Student: An arginine in one of the target's loops draws several of the starting antibody's aspartates. The target is a DUF433 domain-containing protein from Microbulbifer: MEYQPYIEVDPQRRGGKACIKGTRIAVADILEMLGDGMSFSEIIDDYPDLNSTKIRAALSYAAAQQRKGRAA

The starting Fv, with heavy (HC) and light (LC) chains, is: VH: QVQLVESGGGVVQPGRSLRLSCAASGFTDDLDYDHWVRQAPGKGLEWVAIIIGREDTTYYADSVKGRFTISRDNSKNTLHLQMNSLRAEDTAIYYCARDNDDEGRIPDTYSMNVWGQGTTVTVSS VL: QSVLTQPPSVSEAPRQRVTISCSGSSSYTNGRRVNWYQQFPGKAPKLLIYYGTYRLSGVSDRFSGSKSGTSASLAISGLQSEDEAYYYCAALDRSLNTLVFGGGTKLTVL

Predicted complex (target, then binder):
Amino acid sequence: MEYQPYIEVDPQRRGGKACIKGTRIAVADILEMLGDGMSFSEIIDDYPDLNSTKIRAALSYAAAQQRKGRAA
Amino acid sequence: QVQLVESGGGVVQPGRSLRLSCAASGFTDDLDYDHWVRQAPGKGLEWVAIIIGREDTTYYADSVKGRFTISRDNSKNTLHLQMNSLRAEDTAIYYCARDNDDEGRIPDTYSMNVWGQGTTVTVSS
Amino acid sequence: QSVLTQPPSVSEAPRQRVTISCSGSSSYTNGRRVNWYQQFPGKAPKLLIYYGTYRLSGVSDRFSGSKSGTSASLAISGLQSEDEAYYYCAALDRSLNTLVFGGGTKLTVL
């Protein structure tokens, strides 16, 4: 999906990590919560500024970054 | 080194007002989560209030709602607690605390990983 | 509804393991939104564990958090005399955006 509308980088926020726009929630935080076995609904219960679209945008952003980081 | 230092405590009569301040230093991240927590003599901790985000959104414990106001200046270097209509049960050590998530912590957990030393408020006749 | 229950005191011999429980009312609790603090007399509290199980950098791995349903627990292994302190859980009520502390647990190392 097209993630650009949902992701921002602010040098003064979370040390410049990619975050969900308008929040302090980094893409990396969402990955960590999912990796710990949290469902989308559990994450949204804990972070009401998120929704399934924003979580999917974080995943799309992370996938894009991983493709750039591939080495031989 | 990050540091929080409270001031403004004292002895006041019931019904009076007092304003606490908390000076912050050494923080390098955009820190949006500032708290006041109090502890009555010989008692446990009681969370009082938080101010969040660049919009300065506030939330309060029921025990102080309508009487206390949390605020901070635009630089976020000074946090305040305006305490009006003070009661004997407001007697406590008042701590300021901050969520400092510049080390990659999951945010918005009200972690309060940085605390001041506390300032004492005594409300007595 | 924002009452957190902790045992008032726990005690155990040196080098043993102790667990401190934290349970809330059914309306607002889950173990993910619980933080744990250590407090020595006359000192400010110190964060040990946040968001249920995350240990703050610099905190000994003898301290661990766990969660199950509406309950959370702090475990301390390899007890040392220096662990003797008060321990507080705190739970974030996401619907009100407020925090509540448990009543605290005094740990005595025998």

Tutor: That is R24, near R13 and R14, while acidic residues such as D46 face the LC. Numbering runs sequentially along each chain, and residues without HC or LC are the target's. Nothing here is measured: all structures and binding effects are predictions.

Student: What does HC P107K + LC N30Y do to affinity?

Tutor: Predicted affinity falls sharply, with no reliable pose. In the parent, our best design so far, HC P107 in CDR-H3 rests against R14, R24, I25 and D29, while LC N30 only grazes D46. Lysine may be repelled by those arginines.

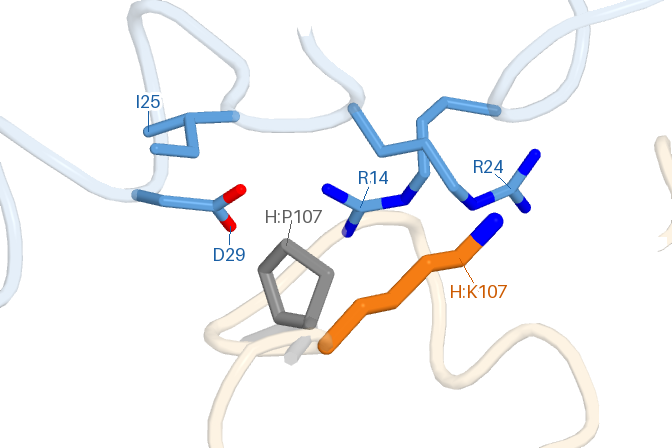
HC P107K laid onto the parent's pose near R14, R24, I25 and D29, with the old side chain gray, the new orange and target residues blue. Only one of the repeated predictions is pictured each time, with dashes for its possible hydrogen bonds; only those that persist from model to model count as bonds in the text.

Student: Does HC G104I + HC T109R + LC L92R tend to improve or spoil binding?

Tutor: It tends to spoil predicted binding. HC R109 gains a salt bridge to D49 and LC R92 reaches D46, but neighbours of HC I104 lose their hold on R14. Replacing glycine may strain CDR-H3.

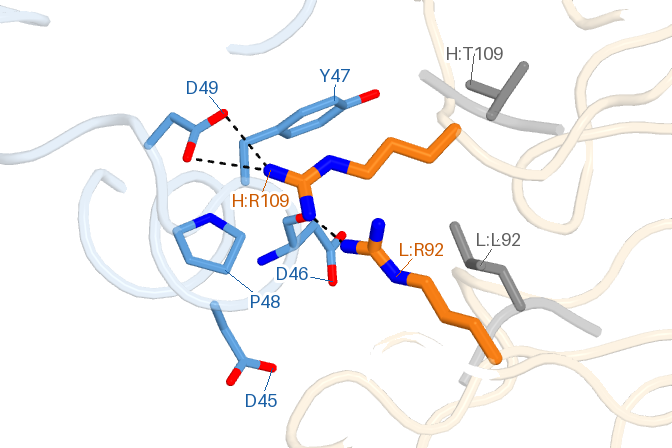
LC L92R and HC T109R beside D46, Y47 and D49.

Student: How does HC L31Y + LC R33E stack up against the parent?

Tutor: Far behind in the model, without a dependable pose. LC R33 in CDR-L1 pairs with D46, which glutamate would probably repel. Tyrosine may also crowd the spot where HC L31 brushes R24.

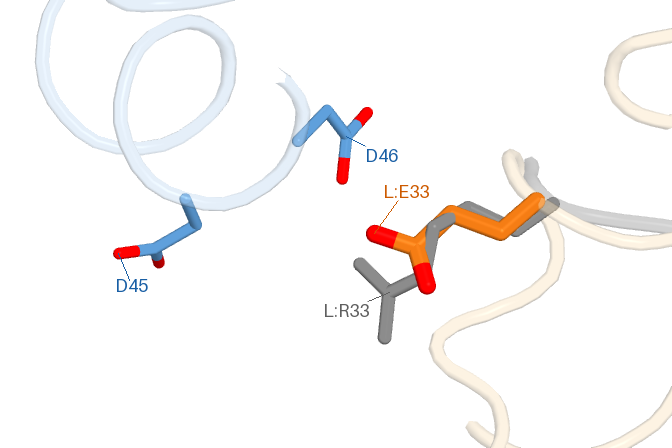
LC R33E with D45 and D46.

Student: Does HC G104E + LC R32N favor binding?

Tutor: It disfavors predicted binding. LC R32 bridges E42 and D46 and lies against M38; the short, neutral asparagine keeps none of that. HC E104 merely skims R14, despite their opposite charges.

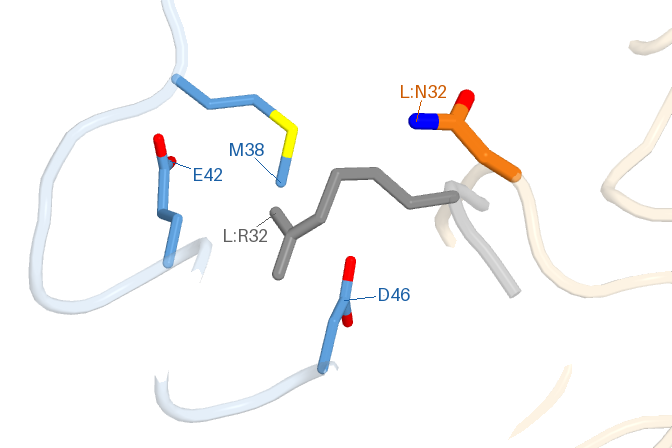
LC R32N with M38, E42 and D46.

Student: Does HC D30E + LC R33S outperform the parent?

Tutor: No, it is predicted to underperform. HC E30 in CDR-H1 gives up the backbone hydrogen bond to Q12, and LC S33 lacks the reach and charge to pair with D46. Either loss could matter.

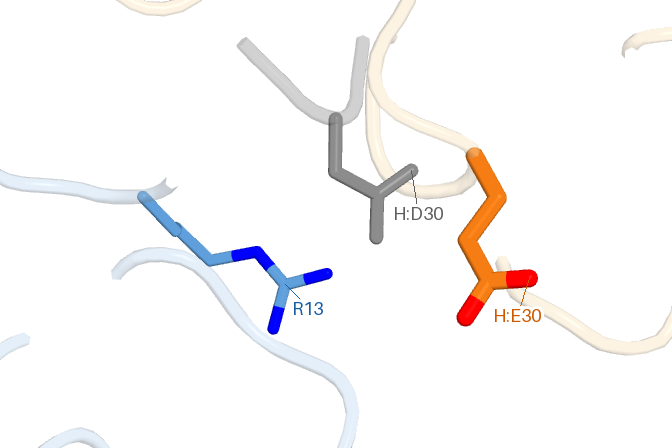
HC D30E near R13, with the old binder laid onto the new pose.

Student: Is HC D32N + HC T109F neutral for binding?

Tutor: Yes, about neutral in the model. HC N32 drops the salt bridge to R24, but HC D99 forms one, perhaps compensating. HC F109 finds no lasting contact where threonine brushed Y47.

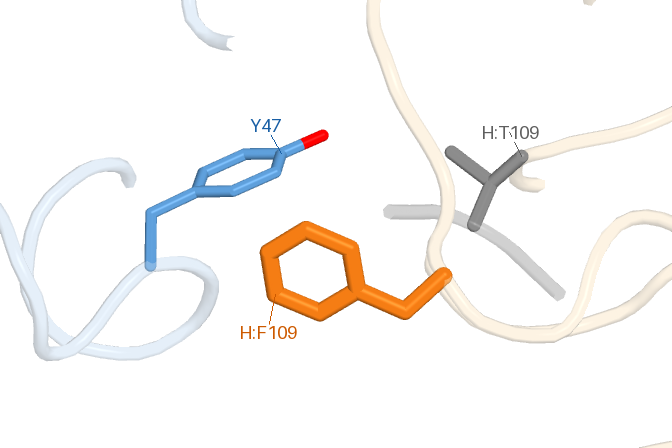
HC T109F near Y47.

Student: Evaluate the effect of HC I52Y + HC P107D + LC L92R on affinity.

Tutor: Predicted affinity increases, making this the new parent. HC D107 keeps the backbone bond to Y47, adds one to D29, and offers R24 a salt bridge that proline cannot. LC R92 bonds to D45's backbone and leans on P48, while HC Y52 just reaches D49. The acid plausibly helps, though no substitution is isolated.

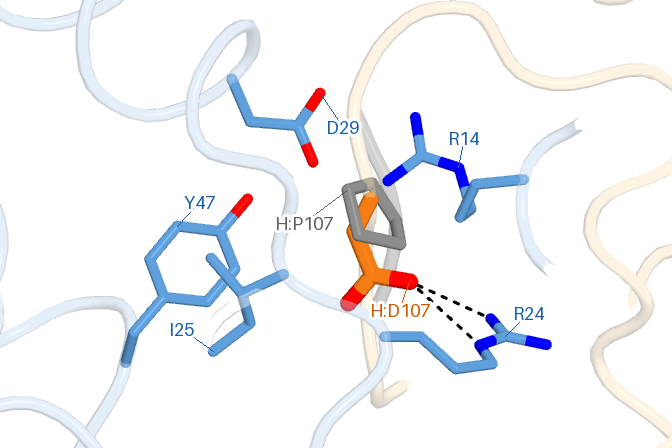
HC P107D among R14, R24, I25, D29 and Y47.

Student: Does HC F27P + LC R33K improve or spoil binding?

Tutor: Apparently neither, in the prediction. HC P27 loses phenylalanine's contact with Q12, but LC K33 holds D46 much as arginine does. A long, positive side chain seems sufficient there.

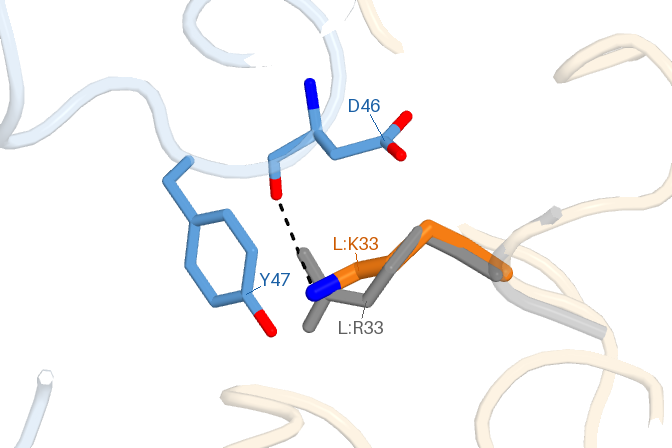
LC R33K beside D46 and Y47.

Student: How does HC I106L + HC D107G + LC R94I compare with the parent?

Tutor: It falls behind on predicted binding. HC L106 still lies against D29 and M33, but HC G107 forfeits the R24 salt bridge, and LC I94 in CDR-L3 trades one with D45 for contact with P48. The lost charge pairs are likely causes.

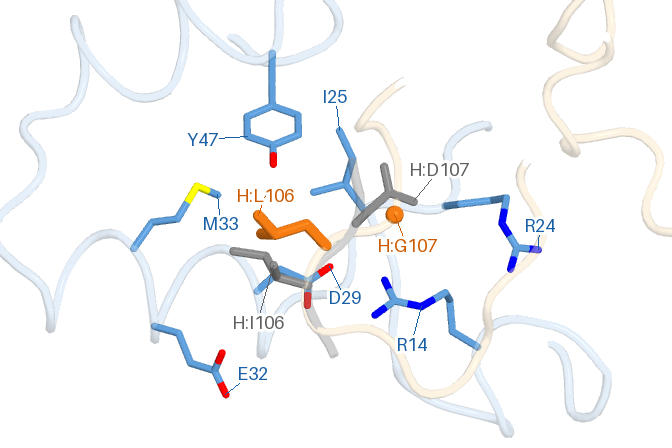
HC D107G and HC I106L near R24, D29 and M33.

Student: Comment on whether HC D99E + LC R33Y + LC R92Y favors binding.

Tutor: It strongly disfavors predicted binding, and no convincing pose emerges. The tyrosines remove positive charges beside D45 and D46, and the longer glutamate may disturb HC D99's pairing with R24.

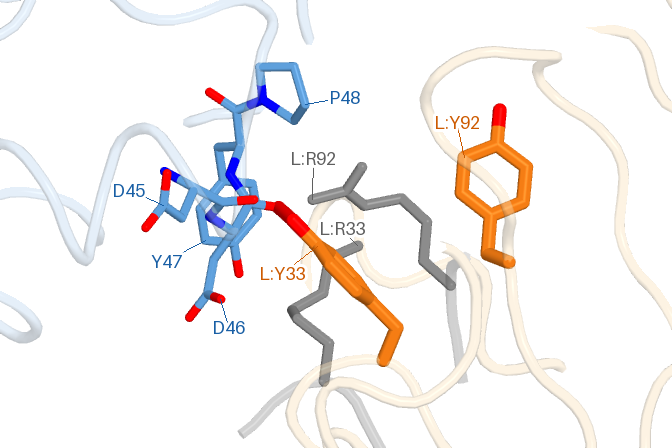
LC R33Y and LC R92Y near D45, D46 and P48.

Student: Does HC F27L + HC Y33D beat the parent?

Tutor: No, its computed binding is weaker. HC D33 replaces ring packing on R24 with a salt bridge, but HC L27 lets go of Q12, the pose shifts, and CDR-H1 loses contacts with R13. An extra charge pair evidently guarantees nothing.

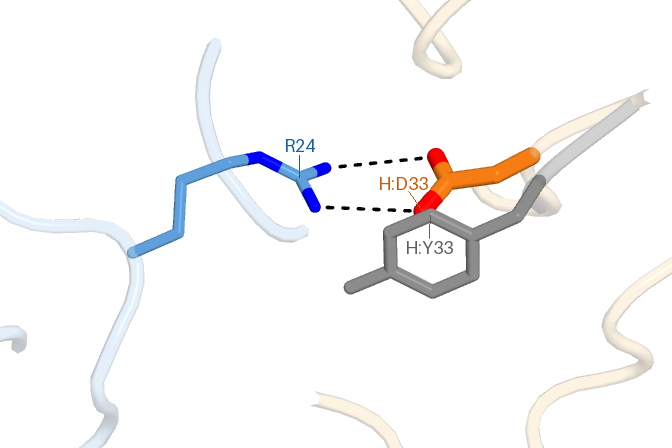
HC Y33D beside R24, with the old binder laid onto the new pose.

Student: Is HC D101Q + LC N30E + LC R94K a neutral change?

Tutor: Yes, roughly neutral as modelled. HC Q101 loses the R14 salt bridge but makes backbone bonds to R14 and R24. LC E30 and LC K94 have no stable contacts, the latter giving up D45. HC D102 engages R14, possibly offsetting the losses.

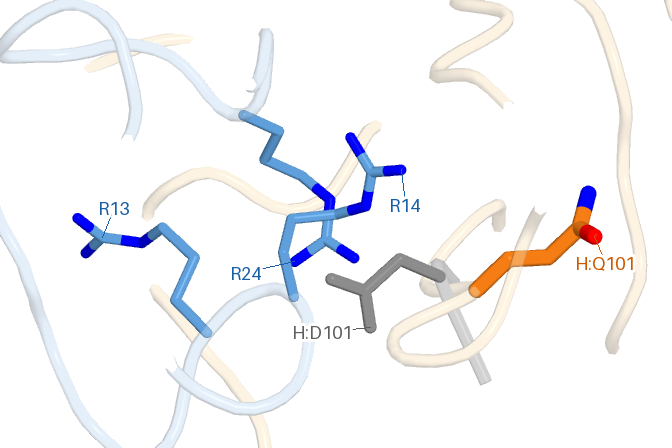
HC D101Q with R13, R14 and R24.

Student: How do HC E55G + HC T109R affect affinity?

Tutor: Predicted affinity increases greatly, and this becomes the parent. Where threonine had no firm contact, HC R109 is long enough to lie against Y47 and pair with D49. Its earlier setback may therefore reflect HC G104I. Position 55 in CDR-H2 holds no contact either way, though glycine could contribute indirectly.

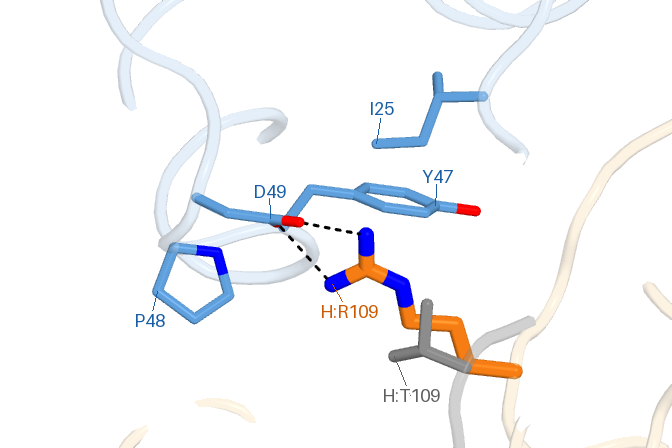
HC T109R with Y47, P48 and D49.

Student: Does HC N100D + HC D107P + LC G52I tend to help or spoil binding?

Tutor: It tends to spoil predicted binding badly. HC P107 still touches R24 but loses the salt bridge and the backbone bond to D29. HC D100 adds a backbone bond to R24, and LC I52 stays clear of the target. This again suggests aspartate suits HC 107.

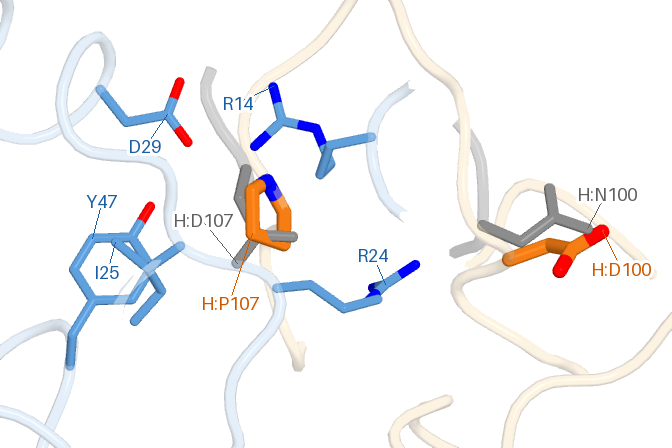
HC D107P and HC N100D near R24, D29 and Y47.

Student: Where does HC D102E + LC Y51L + LC Y54N stand against the parent?

Tutor: Behind it in the model. The longer HC E102 loses aspartate's contacts with R13, R14 and R24. In CDR-L2, the replacements abandon the hydrogen bonds from LC Y51 to D36 and LC Y54 to E32, so the blame may be shared.

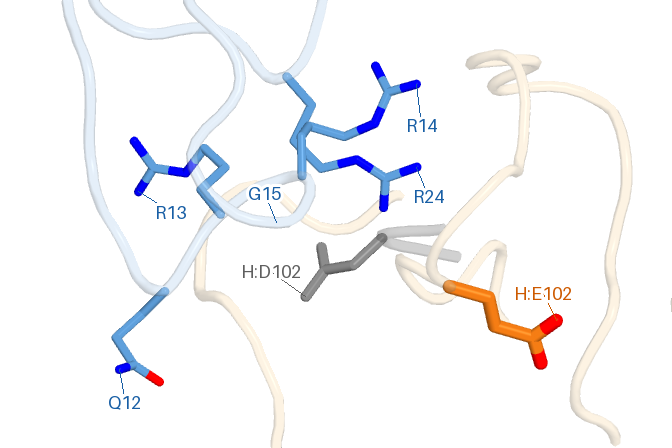
HC D102E near R13, R14 and R24.

Student: Does HC L31Y + HC G104Q + HC D108R favor or disfavor binding?

Tutor: It heavily disfavors predicted binding, leaving no trustworthy pose. HC L31 nestles against R13, G22, T23 and R24, where tyrosine may not fit. Glutamine could upset HC G104's backbone bond to R14, and HC R108 reverses a charge near Y47.

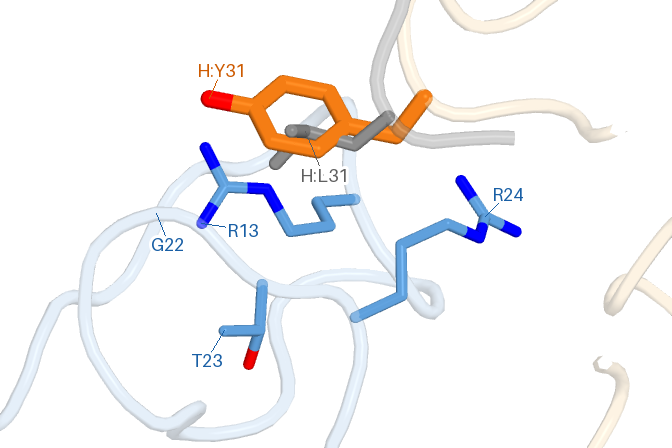
HC L31Y with R13, G22, T23 and R24.

Student: Which design is best overall, and what does this target want?

Tutor: The best carries HC I52Y + HC E55G + HC P107D + HC T109R + LC L92R, and is predicted to bind far better than the start: VH: QVQLVESGGGVVQPGRSLRLSCAASGFTDDLDYDHWVRQAPGKGLEWVAIIYGRGDTTYYADSVKGRFTISRDNSKNTLHLQMNSLRAEDTAIYYCARDNDDEGRIDDRYSMNVWGQGTTVTVSS VL: QSVLTQPPSVSEAPRQRVTISCSGSSSYTNGRRVNWYQQFPGKAPKLLIYYGTYRLSGVSDRFSGSKSGTSASLAISGLQSEDEAYYYCAARDRSLNTLVFGGGTKLTVL

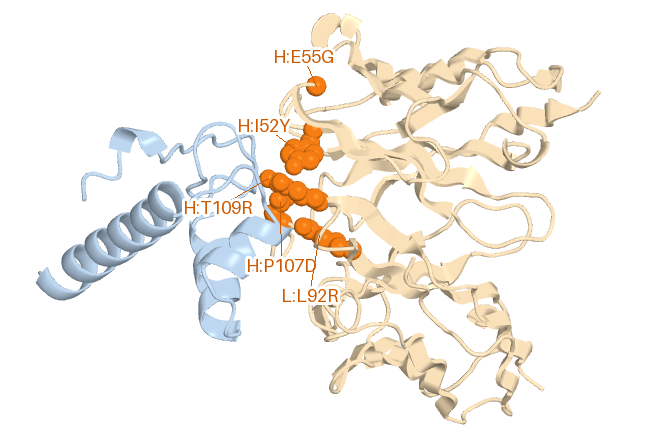
The final complex, target pale blue and binder pale orange, with side chains that differ from the start as orange spheres.

Tutor: The predictions favor aspartates facing R13, R14 and R24, especially at HC 107 and probably HC 102. For the acidic surface, they favor arginine at HC 109 beside Y47 and D49, long basic side chains at LC 32, 33 and 92, and tyrosines at LC 51 and 54. Aliphatic side chains at HC 31 and 106 supply packing. They argue against replacing HC G104, putting tyrosine at HC 31, or removing the charge at HC 107 or LC 33, although each lesson comes from combined substitutions.